# Interface variants of a nanobody against a Hungatella acetyltransferase

The nanobody covers a surface of the Hungatella [ribosomal protein bS18]-alanine N-acetyltransferase formed by a helical segment, several strands and adjoining loops. Hydrophobic side chains lie there among acidic and basic ones.

Target sequence: MLREMIPETDMDCVAEMETQCFSDPWTPEMILDSHRTGLDTWLILEEEDEASGYCVFRTIAGEAELLRIGVRPPLRGLGYGKKLMDGVVENSRKNGVTAITLEVREGNTPARSLYKSYGFKEECLRSDYYRDPKEDAVIMWNREISNIYH

Starting binder sequence: AVQLQASGGGFVQPGGSLRLSCAASGFTASSYIIGWFRQAPGKEREFVSAIRWGDGKTYYADSVKGRFTISRDNSKNTVYLQMNSLRAEDTATYYCAAWASPLSGLPVPPYYWGQGTQVTVSS

The predicted pose of the binder on its target:
């Protein structure tokens, strides 16, 4: 089940998932600041009554950026990343978003494959974008979120 | 560390103009977006305008389109918000903010905030 984050009750859980998913996690203050802008949507995936993953995306003027997506490491490979992406796309369509972009490590083949299955296309590289280790980012876009074929 | 200093607020009559400035330091990535939010007393902070540093792409909230213009000066690392045709509803504390595309594994906050500058539109 996907739901929106409630900072007052979910902060410890989201901060924990950040530390599990990323070597340089966002702090609770950063997470709160993101939520307070009104531009950033935070979704939590709950499976079997436990938070299994989360994502955050920012929407400005009908375009969105997927900022972070994480699944707890022991729960990877169970289709939870797909459920999170379903939520990003569905929420974006409901809010009139026409295009979504993201950046992903060049070596992150599972994530790149997931995004391609959602219609994202690789458009460019950004050299040495990531640290620890240094790595290029692949910039991907889905410019057909409105799904005009329906 | 990214630091943002906003200035240029003041008192102005309806229909008047002000120009806000946001001087930025401590960032080098062309992928940063620098922009403005505002907050009136008792209301939520709301997005006003932003500019992407690298290519100059601009964004505006519907409430300010046609009246406000955002611009940048690369040589001074400064973003400007030209506010024309000001209305009483534009009265708020204006905050400069900067944010980057997410950097997986890097210790950057989602937003950097400057101190607010007060804009008061009243006859």
């Amino acid at each position: 089940m996907l739901r929106e984050m409630i900072p007052e009750t979910d902060m410890d859980c989201v901060a924990e998932m950040e530390t599990q998913c990323f070597s340089d996690p966002w702090t609770p203050e950063m997470i709160l600041d993101s939520h307070r802008t009104g531009l950033d949507t935070w979704l939590i995936l709950e499976e079997e009554d436990e938070a299994s993953g989360y994502c955050v995306f920012r929407t400005i003027a009908g375009e969105a950026e997927l900022l972070r997506i994480g699944v707890r490491p022991p729960l990877r490979g169970l289709g939870y990343g797909k459920k999170l992406m379903d939520g990003v796309v569905e929420n974006s369509r409901k809010n009139g978003v026409t295009a979504i972009t993201l950046e992903v490590r060049e070596g992150n083949t599972p994530a790149r494959s997931l995004y391609k299955s959602y219609g994202f296309k690789e458009e460019c590289l950004r050299s040495d974008y990531y640290r620890d280790p240094k790595e290029d980012a692949v910039i991907m876009w889905n410019r057909e979120i409105s799904n005009i074929y329906h | 560390a990214v630091q943002l200093q906003a200035s240029g607020g003041g008192f102005v009559q309806p229909g008047g103009s002000l120009r806000l400035s946001c001087a930025a330091s401590g960032f080098t990535a062309s992928s940063y977006i620098i922009g403005w939010f505002r907050q009136a007393p008792g209301k939520e902070r709301e997005f006003v305008s932003a500019i992407r540093w690298g290519d100059g792409k601009t964004y505006y909230a519907d409430s300010v389109k046609g009246r406000f213009t955002i611009s940048r000066d690369n040589s001074k690392n400064t973003v400007y918000l030209q506010m024309n045709s000001l209305r009483a509803e534009d009265t708020a504390t204006y905050y400069c903010a900067a944010w980057a595309s997410p950097l997986s594994g890097l210790p950057v906050p989602p937003y950097y905030w400057g101190q607010g500058t007060q804009v008061t539109v009243s006859s």

All structures and binding effects described here are computed predictions, not experimental findings. Residues are numbered sequentially along each chain, without an antibody numbering scheme. Each trial is compared with the parent sequence, the best design up to that point.

## 1. p.Leu106Ile

With p.Leu106Ile in place, the binder is predicted to match the parent sequence, which is retained. In the binder's CDR3, Leu106 only grazes target Tyr129, and isoleucine does the same. Rebranching a hydrophobic side chain probably matters little at so marginal a contact.

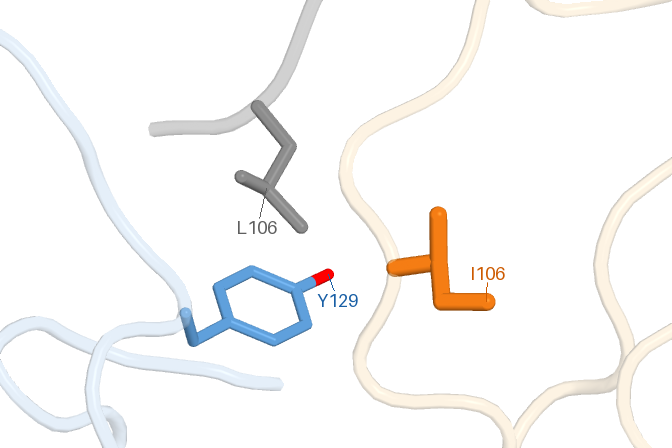
The p.Leu106Ile site with the old binder overlaid on the new pose, showing the old side chain in gray, the new in orange and target Tyr129 in blue. In every panel, a dashed line is a polar contact in that particular model; only those that persist from model to model count as bonds in the text.

## 2. p.Pro109Trp

Once p.Pro109Trp is made, the predicted interaction is severely undermined, and the edit is dropped. CDR3 Pro109 rests against target Met30, whereas the variant cannot be placed reliably. The indole may be too bulky here, although there are no dependable contacts to confirm this.

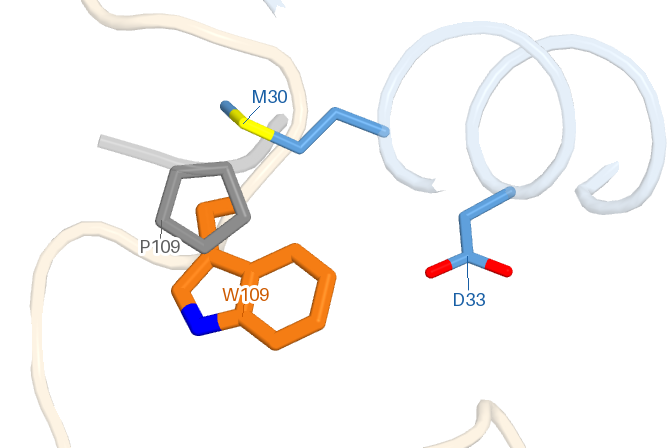
The p.Pro109Trp site beside target Met30 and Asp33.

## 3. p.Leu106Lys and p.Pro109Asp

The computed result for p.Leu106Lys with p.Pro109Asp is weaker binding, so neither is kept. Binder Lys106 gains a backbone hydrogen bond to target Tyr129, but Asp109 gives up proline's packing against target Met30. A carboxylate plausibly suits that nonpolar neighbour poorly, though either edit could be responsible.

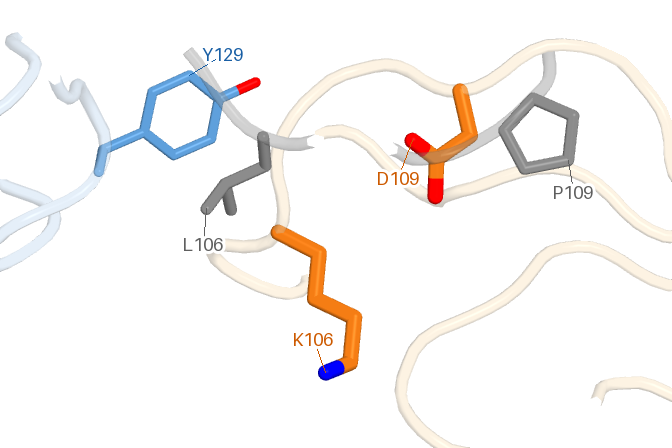
The p.Leu106Lys and p.Pro109Asp sites with target Tyr129, the old binder overlaid on the new pose.

## 4. p.Pro102Val and p.Leu106Trp

Against the parent sequence, p.Pro102Val with p.Leu106Trp is predicted to give a better binder, and both are carried forward. CDR3 Pro102 only skims target Glu103 and Tyr129, while valine packs against target Thr101 and Leu102 and forms a backbone hydrogen bond to Glu65. Replacing proline frees a backbone amide, which may help the loop engage these strands. Binder Trp106 also lies against target Arg131, so the gain cannot be assigned to either edit alone.

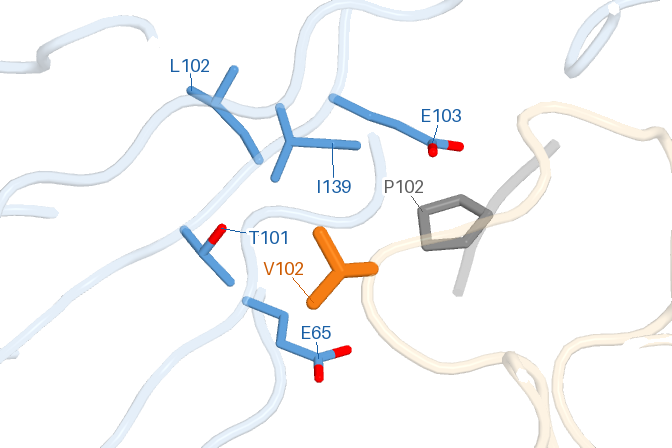
The p.Pro102Val site with target Glu65, Thr101, Leu102, Glu103 and Ile139, the old binder overlaid on the new pose.

## 5. p.Pro110Gly

With p.Pro110Gly in place, the modelled binder underperforms the parent sequence, and proline stays. CDR3 Pro110 packs against target Trp26, Met30 and Ser34, with a backbone hydrogen bond to Arg58. Glycine holds no stable contact, and new packing between binder Pro109 and target Trp26 apparently fails to compensate.

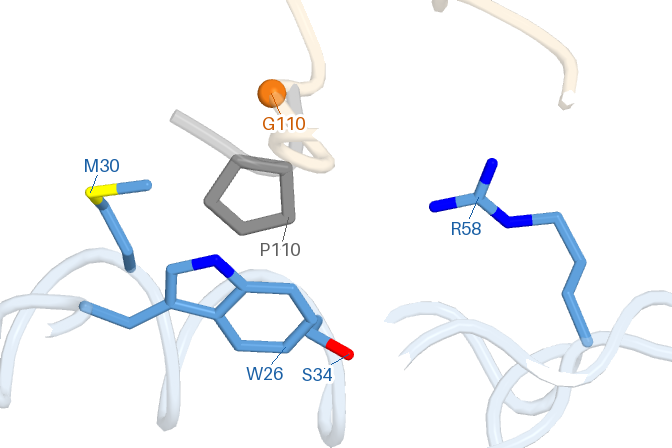
The p.Pro110Gly site with target Trp26, Met30, Ser34 and Arg58.

## 6. p.Ser31Asn and p.Tyr59Ala

Once p.Ser31Asn and p.Tyr59Ala are made, the computed interaction is weakened, and both are discarded. In CDR1, Asn31 loses serine's faint contact with target Arg126. In CDR2, Tyr59 covers target Ile60 and Ala61, which alanine scarcely reaches. Losing the ring's hydrophobic packing seems the likelier cause, but it is not tested alone.

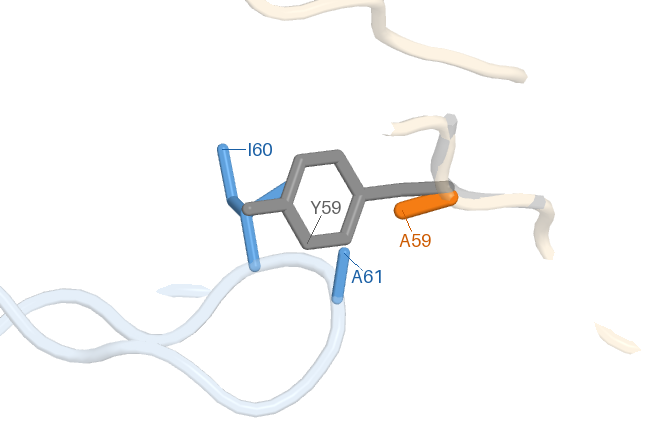
The p.Tyr59Ala site with target Ile60 and Ala61, the old binder overlaid on the new pose.

## 7. p.Val108Pro and p.Pro110Arg

Weaker binding is computed for p.Val108Pro with p.Pro110Arg, leaving the parent sequence in place. CDR3 Val108 has a backbone hydrogen bond to target Trp26, which proline, lacking an amide hydrogen, merely brushes. Binder Arg110 keeps only a slight contact with target Met30, while binder Pro109 again settles against target Trp26. Losses at either edited position could explain the decline.

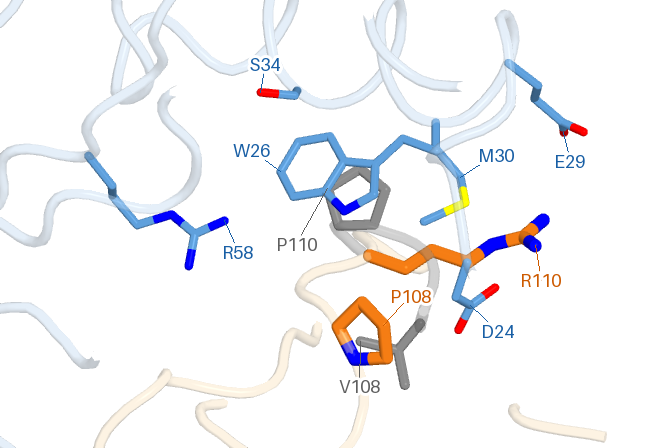
The p.Val108Pro and p.Pro110Arg sites with target Asp24, Trp26, Glu29, Met30, Ser34 and Arg58.

## 8. p.Tyr59Thr and p.Pro107Leu

Relative to the parent sequence, p.Tyr59Thr with p.Pro107Leu is predicted to give a far poorer binder, and neither is kept. Beforehand, binder Tyr59 lies on target Ile60 and Ala61, and CDR3 Pro107 on target Asp24. The variant has no trustworthy placement, so lost aromatic packing and a loosened loop remain conjectures.

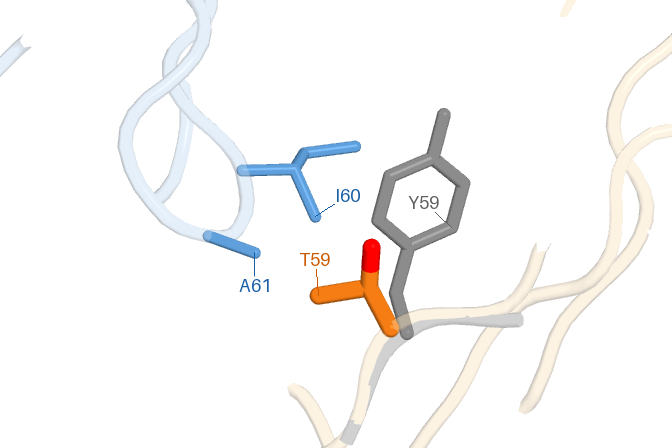
The p.Tyr59Thr site with target Ile60 and Ala61, the variant overlaid on the earlier pose.

## 9. p.Leu103Gly and p.Pro109Gly

With p.Leu103Gly and p.Pro109Gly in place, the binder is expected to outbind the parent sequence, and both are adopted. CDR3 Leu103 has no persistent contact, whereas glycine makes backbone hydrogen bonds to target Glu103, Arg126 and Tyr129. Binder Gly109 trades packing on target Met30 for a backbone bond to Arg58. Nearby, binder Val108 gains packing on target Leu67, and binder Pro110 releases target Trp26 and Arg58. Small, flexible glycines may let the main chain approach these polar groups, though this trial does not separate their contributions.

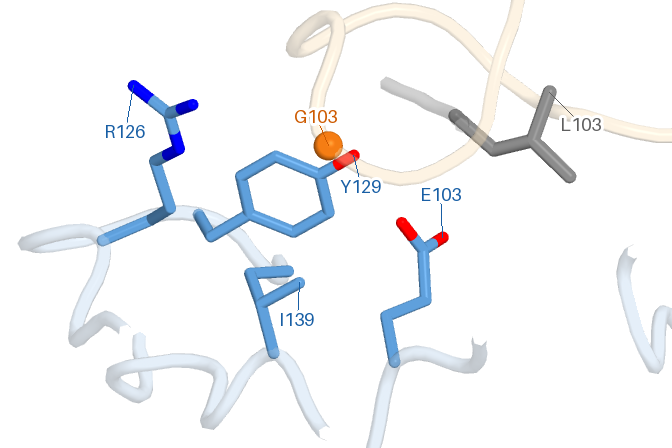
The p.Leu103Gly site with target Glu103, Arg126, Tyr129 and Ile139, the old binder overlaid on the new pose.

## 10. p.Pro110Lys

Once p.Pro110Lys is made, the predicted interaction is strengthened, and the variant becomes the parent sequence. Lysine only grazes target Met30, where proline packed, so its own contacts do not explain the gain. Backbone bonding to target Arg58 shifts from binder Gly109 to Ala100 and Val108. Meanwhile binder Val102 loses packing on target Ile139, and binder Tyr111 its hydrogen bond to target Thr37. Proline, already less engaged than in earlier trials, may by now have been restricting the loop.

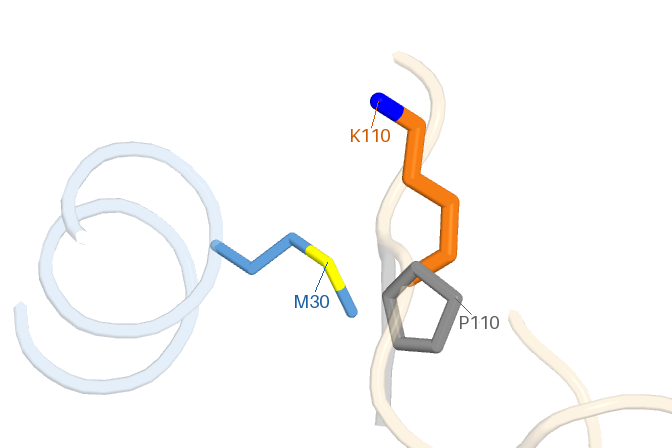
The p.Pro110Lys site beside target Met30.

## 11. p.Gly103Leu

The reversion p.Gly103Leu is computed to weaken binding, so glycine stays. Leucine keeps the backbone hydrogen bond to target Arg126 but loses that to target Glu103. It adds packing on target Trp141, as binder Tyr111 does on target Arg58. This single edit shows a preference for glycine, plausibly because close backbone approach outweighs extra hydrophobic contact.

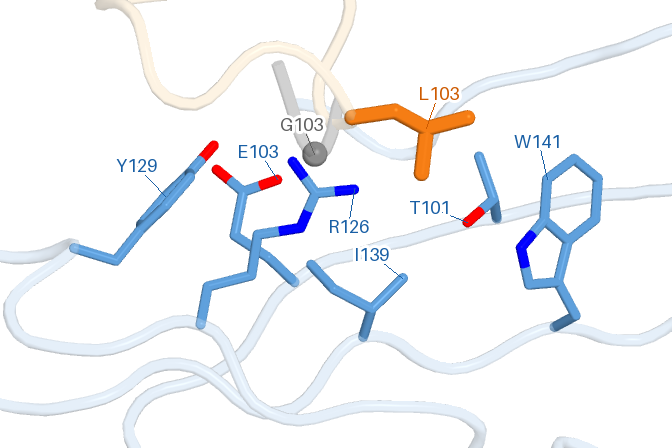
The p.Gly103Leu site with target Thr101, Glu103, Arg126, Tyr129, Ile139 and Trp141.

## 12. p.Tyr59Met and p.Val102Ser

Against the parent sequence, p.Tyr59Met with p.Val102Ser is predicted to leave a much poorer binder, and both are rejected. Binder Met59 still covers target Ile60 and Ala61. Binder Ser102 retains its contacts with target Glu65 and hydrogen bonds to target Glu103, but loses valine's packing on target Thr101, Leu102 and Glu103. A hydroxyl may be a poor substitute for that nonpolar surface, although removing the tyrosine ring could also contribute.

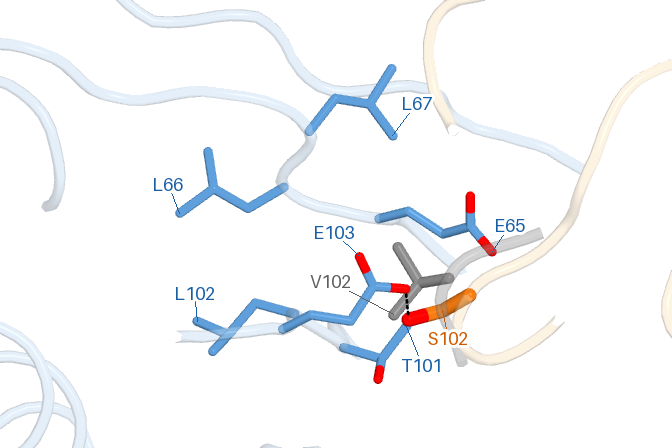
The p.Val102Ser site with target Glu65, Leu66, Leu67, Thr101, Leu102 and Glu103.

## 13. p.Val102Phe

With p.Val102Phe in place, the binder is predicted to fall short of the parent sequence, and valine is kept. The ring spreads across target Ile60, Glu63, Ala64, Glu65 and Thr101, but the backbone bond to Glu65 disappears. Binder Ala100 and Val108 also lose their bonds to target Arg58, while binder Gly109 and Tyr111 regain contacts. The larger side chain seems to displace the loop from its favoured arrangement.

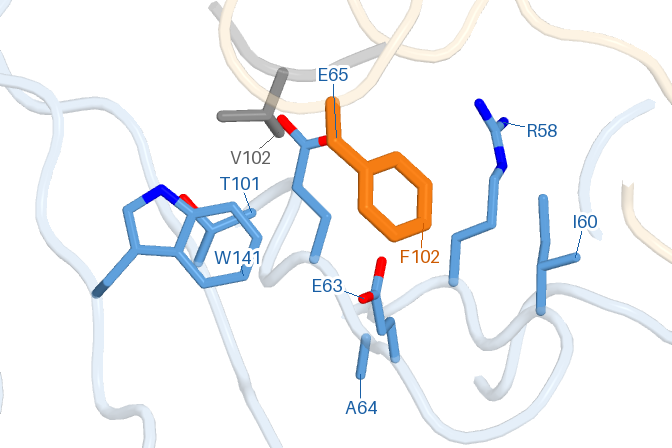
The p.Val102Phe site with target Arg58, Ile60, Glu63, Ala64, Glu65, Thr101 and Trp141.

## 14. p.Tyr59Trp and p.Ser104Met

Once p.Tyr59Trp and p.Ser104Met are made, the modelled interaction is essentially preserved, and the parent sequence stands. Binder Trp59 packs on target Ile60 but no longer on Ala61. CDR3 Met104 lightly touches target Arg126 and Tyr129, where serine had no lasting contact. Binder Arg45 gains packing on target Arg36, and binder Trp106 on target Asp24 and Tyr129, without net benefit. Another aromatic residue thus seems tolerable at binder position 59, at least in this pairing.

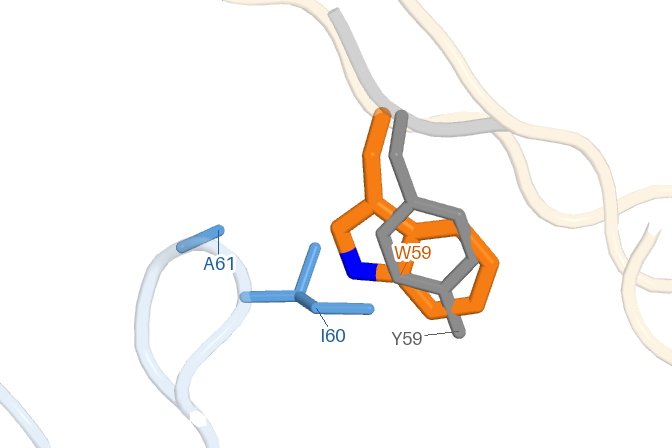
The p.Tyr59Trp site beside target Ile60 and Ala61.

## 15. p.Gly105Asn and p.Val108His

For p.Gly105Asn with p.Val108His, computed binding is weaker, and neither is retained. CDR3 position 105 just brushes target Tyr129 with either residue. Binder His108 packs against and hydrogen bonds to target Glu103 and Tyr129, replacing valine's backbone bond to target Arg58 and packing on Leu67. The new polar contacts may be worth less than those surrendered, or asparagine may constrain the loop.

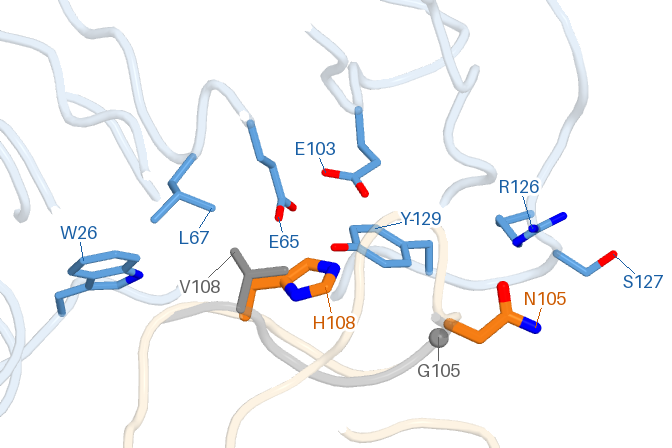
The p.Gly105Asn and p.Val108His sites with target Trp26, Glu65, Leu67, Glu103, Arg126, Ser127 and Tyr129.

## The final design and the target's preferences

The best design is that of trial 10, predicted to bind far better than the starting nanobody and with a confidently modelled interface. It carries p.Pro102Val, p.Leu103Gly, p.Leu106Trp, p.Pro109Gly and p.Pro110Lys.

Final binder sequence: AVQLQASGGGFVQPGGSLRLSCAASGFTASSYIIGWFRQAPGKEREFVSAIRWGDGKTYYADSVKGRFTISRDNSKNTVYLQMNSLRAEDTATYYCAAWASVGSGWPVGKYYWGQGTQVTVSS

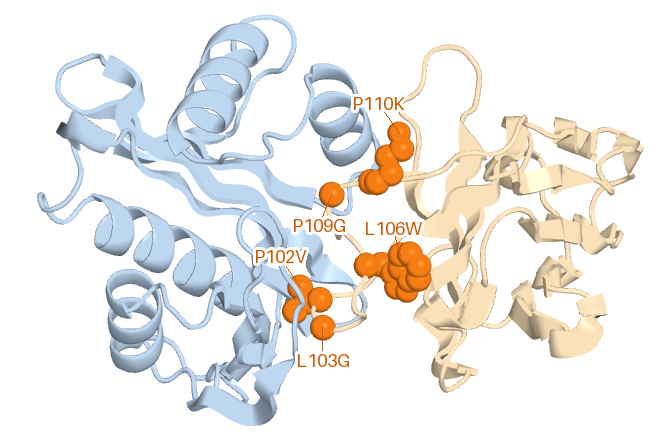
The final complex, with the target pale blue, the binder pale orange and side chains that differ from the start as orange spheres.

The predictions favour a CDR3 whose backbone meets the target's charged strand residues: binder Ala100 and Val108 bond to target Arg58, binder Val102 to target Glu65, and binder Gly103 to target Glu103 and Arg126. Alongside, the binder's aromatic Phe37, Phe47, Tyr59, Trp99, Tyr111 and Trp113 cover the patch around target Thr37, Leu39 and Ile60. Binder Tyr111 also hydrogen bonds to target Asp40 and Arg58, and binder Lys57 forms a salt bridge with target Glu63. Of these aromatic and charged binder residues, only Tyr59 is varied.

The favoured binder has a compact hydrophobic residue at 102 and glycine at 103. Paired edits suggest, less firmly, valine at 108, glycine at 109 and an aromatic ring at 59. Position 110 appears to depend on context, since proline outperforms glycine in the earlier loop and lysine outperforms proline in the later one. The predictions argue against bulk at 102, 103 or 109 and, more tentatively, against polar residues at 102 or 108 and small ones at 59.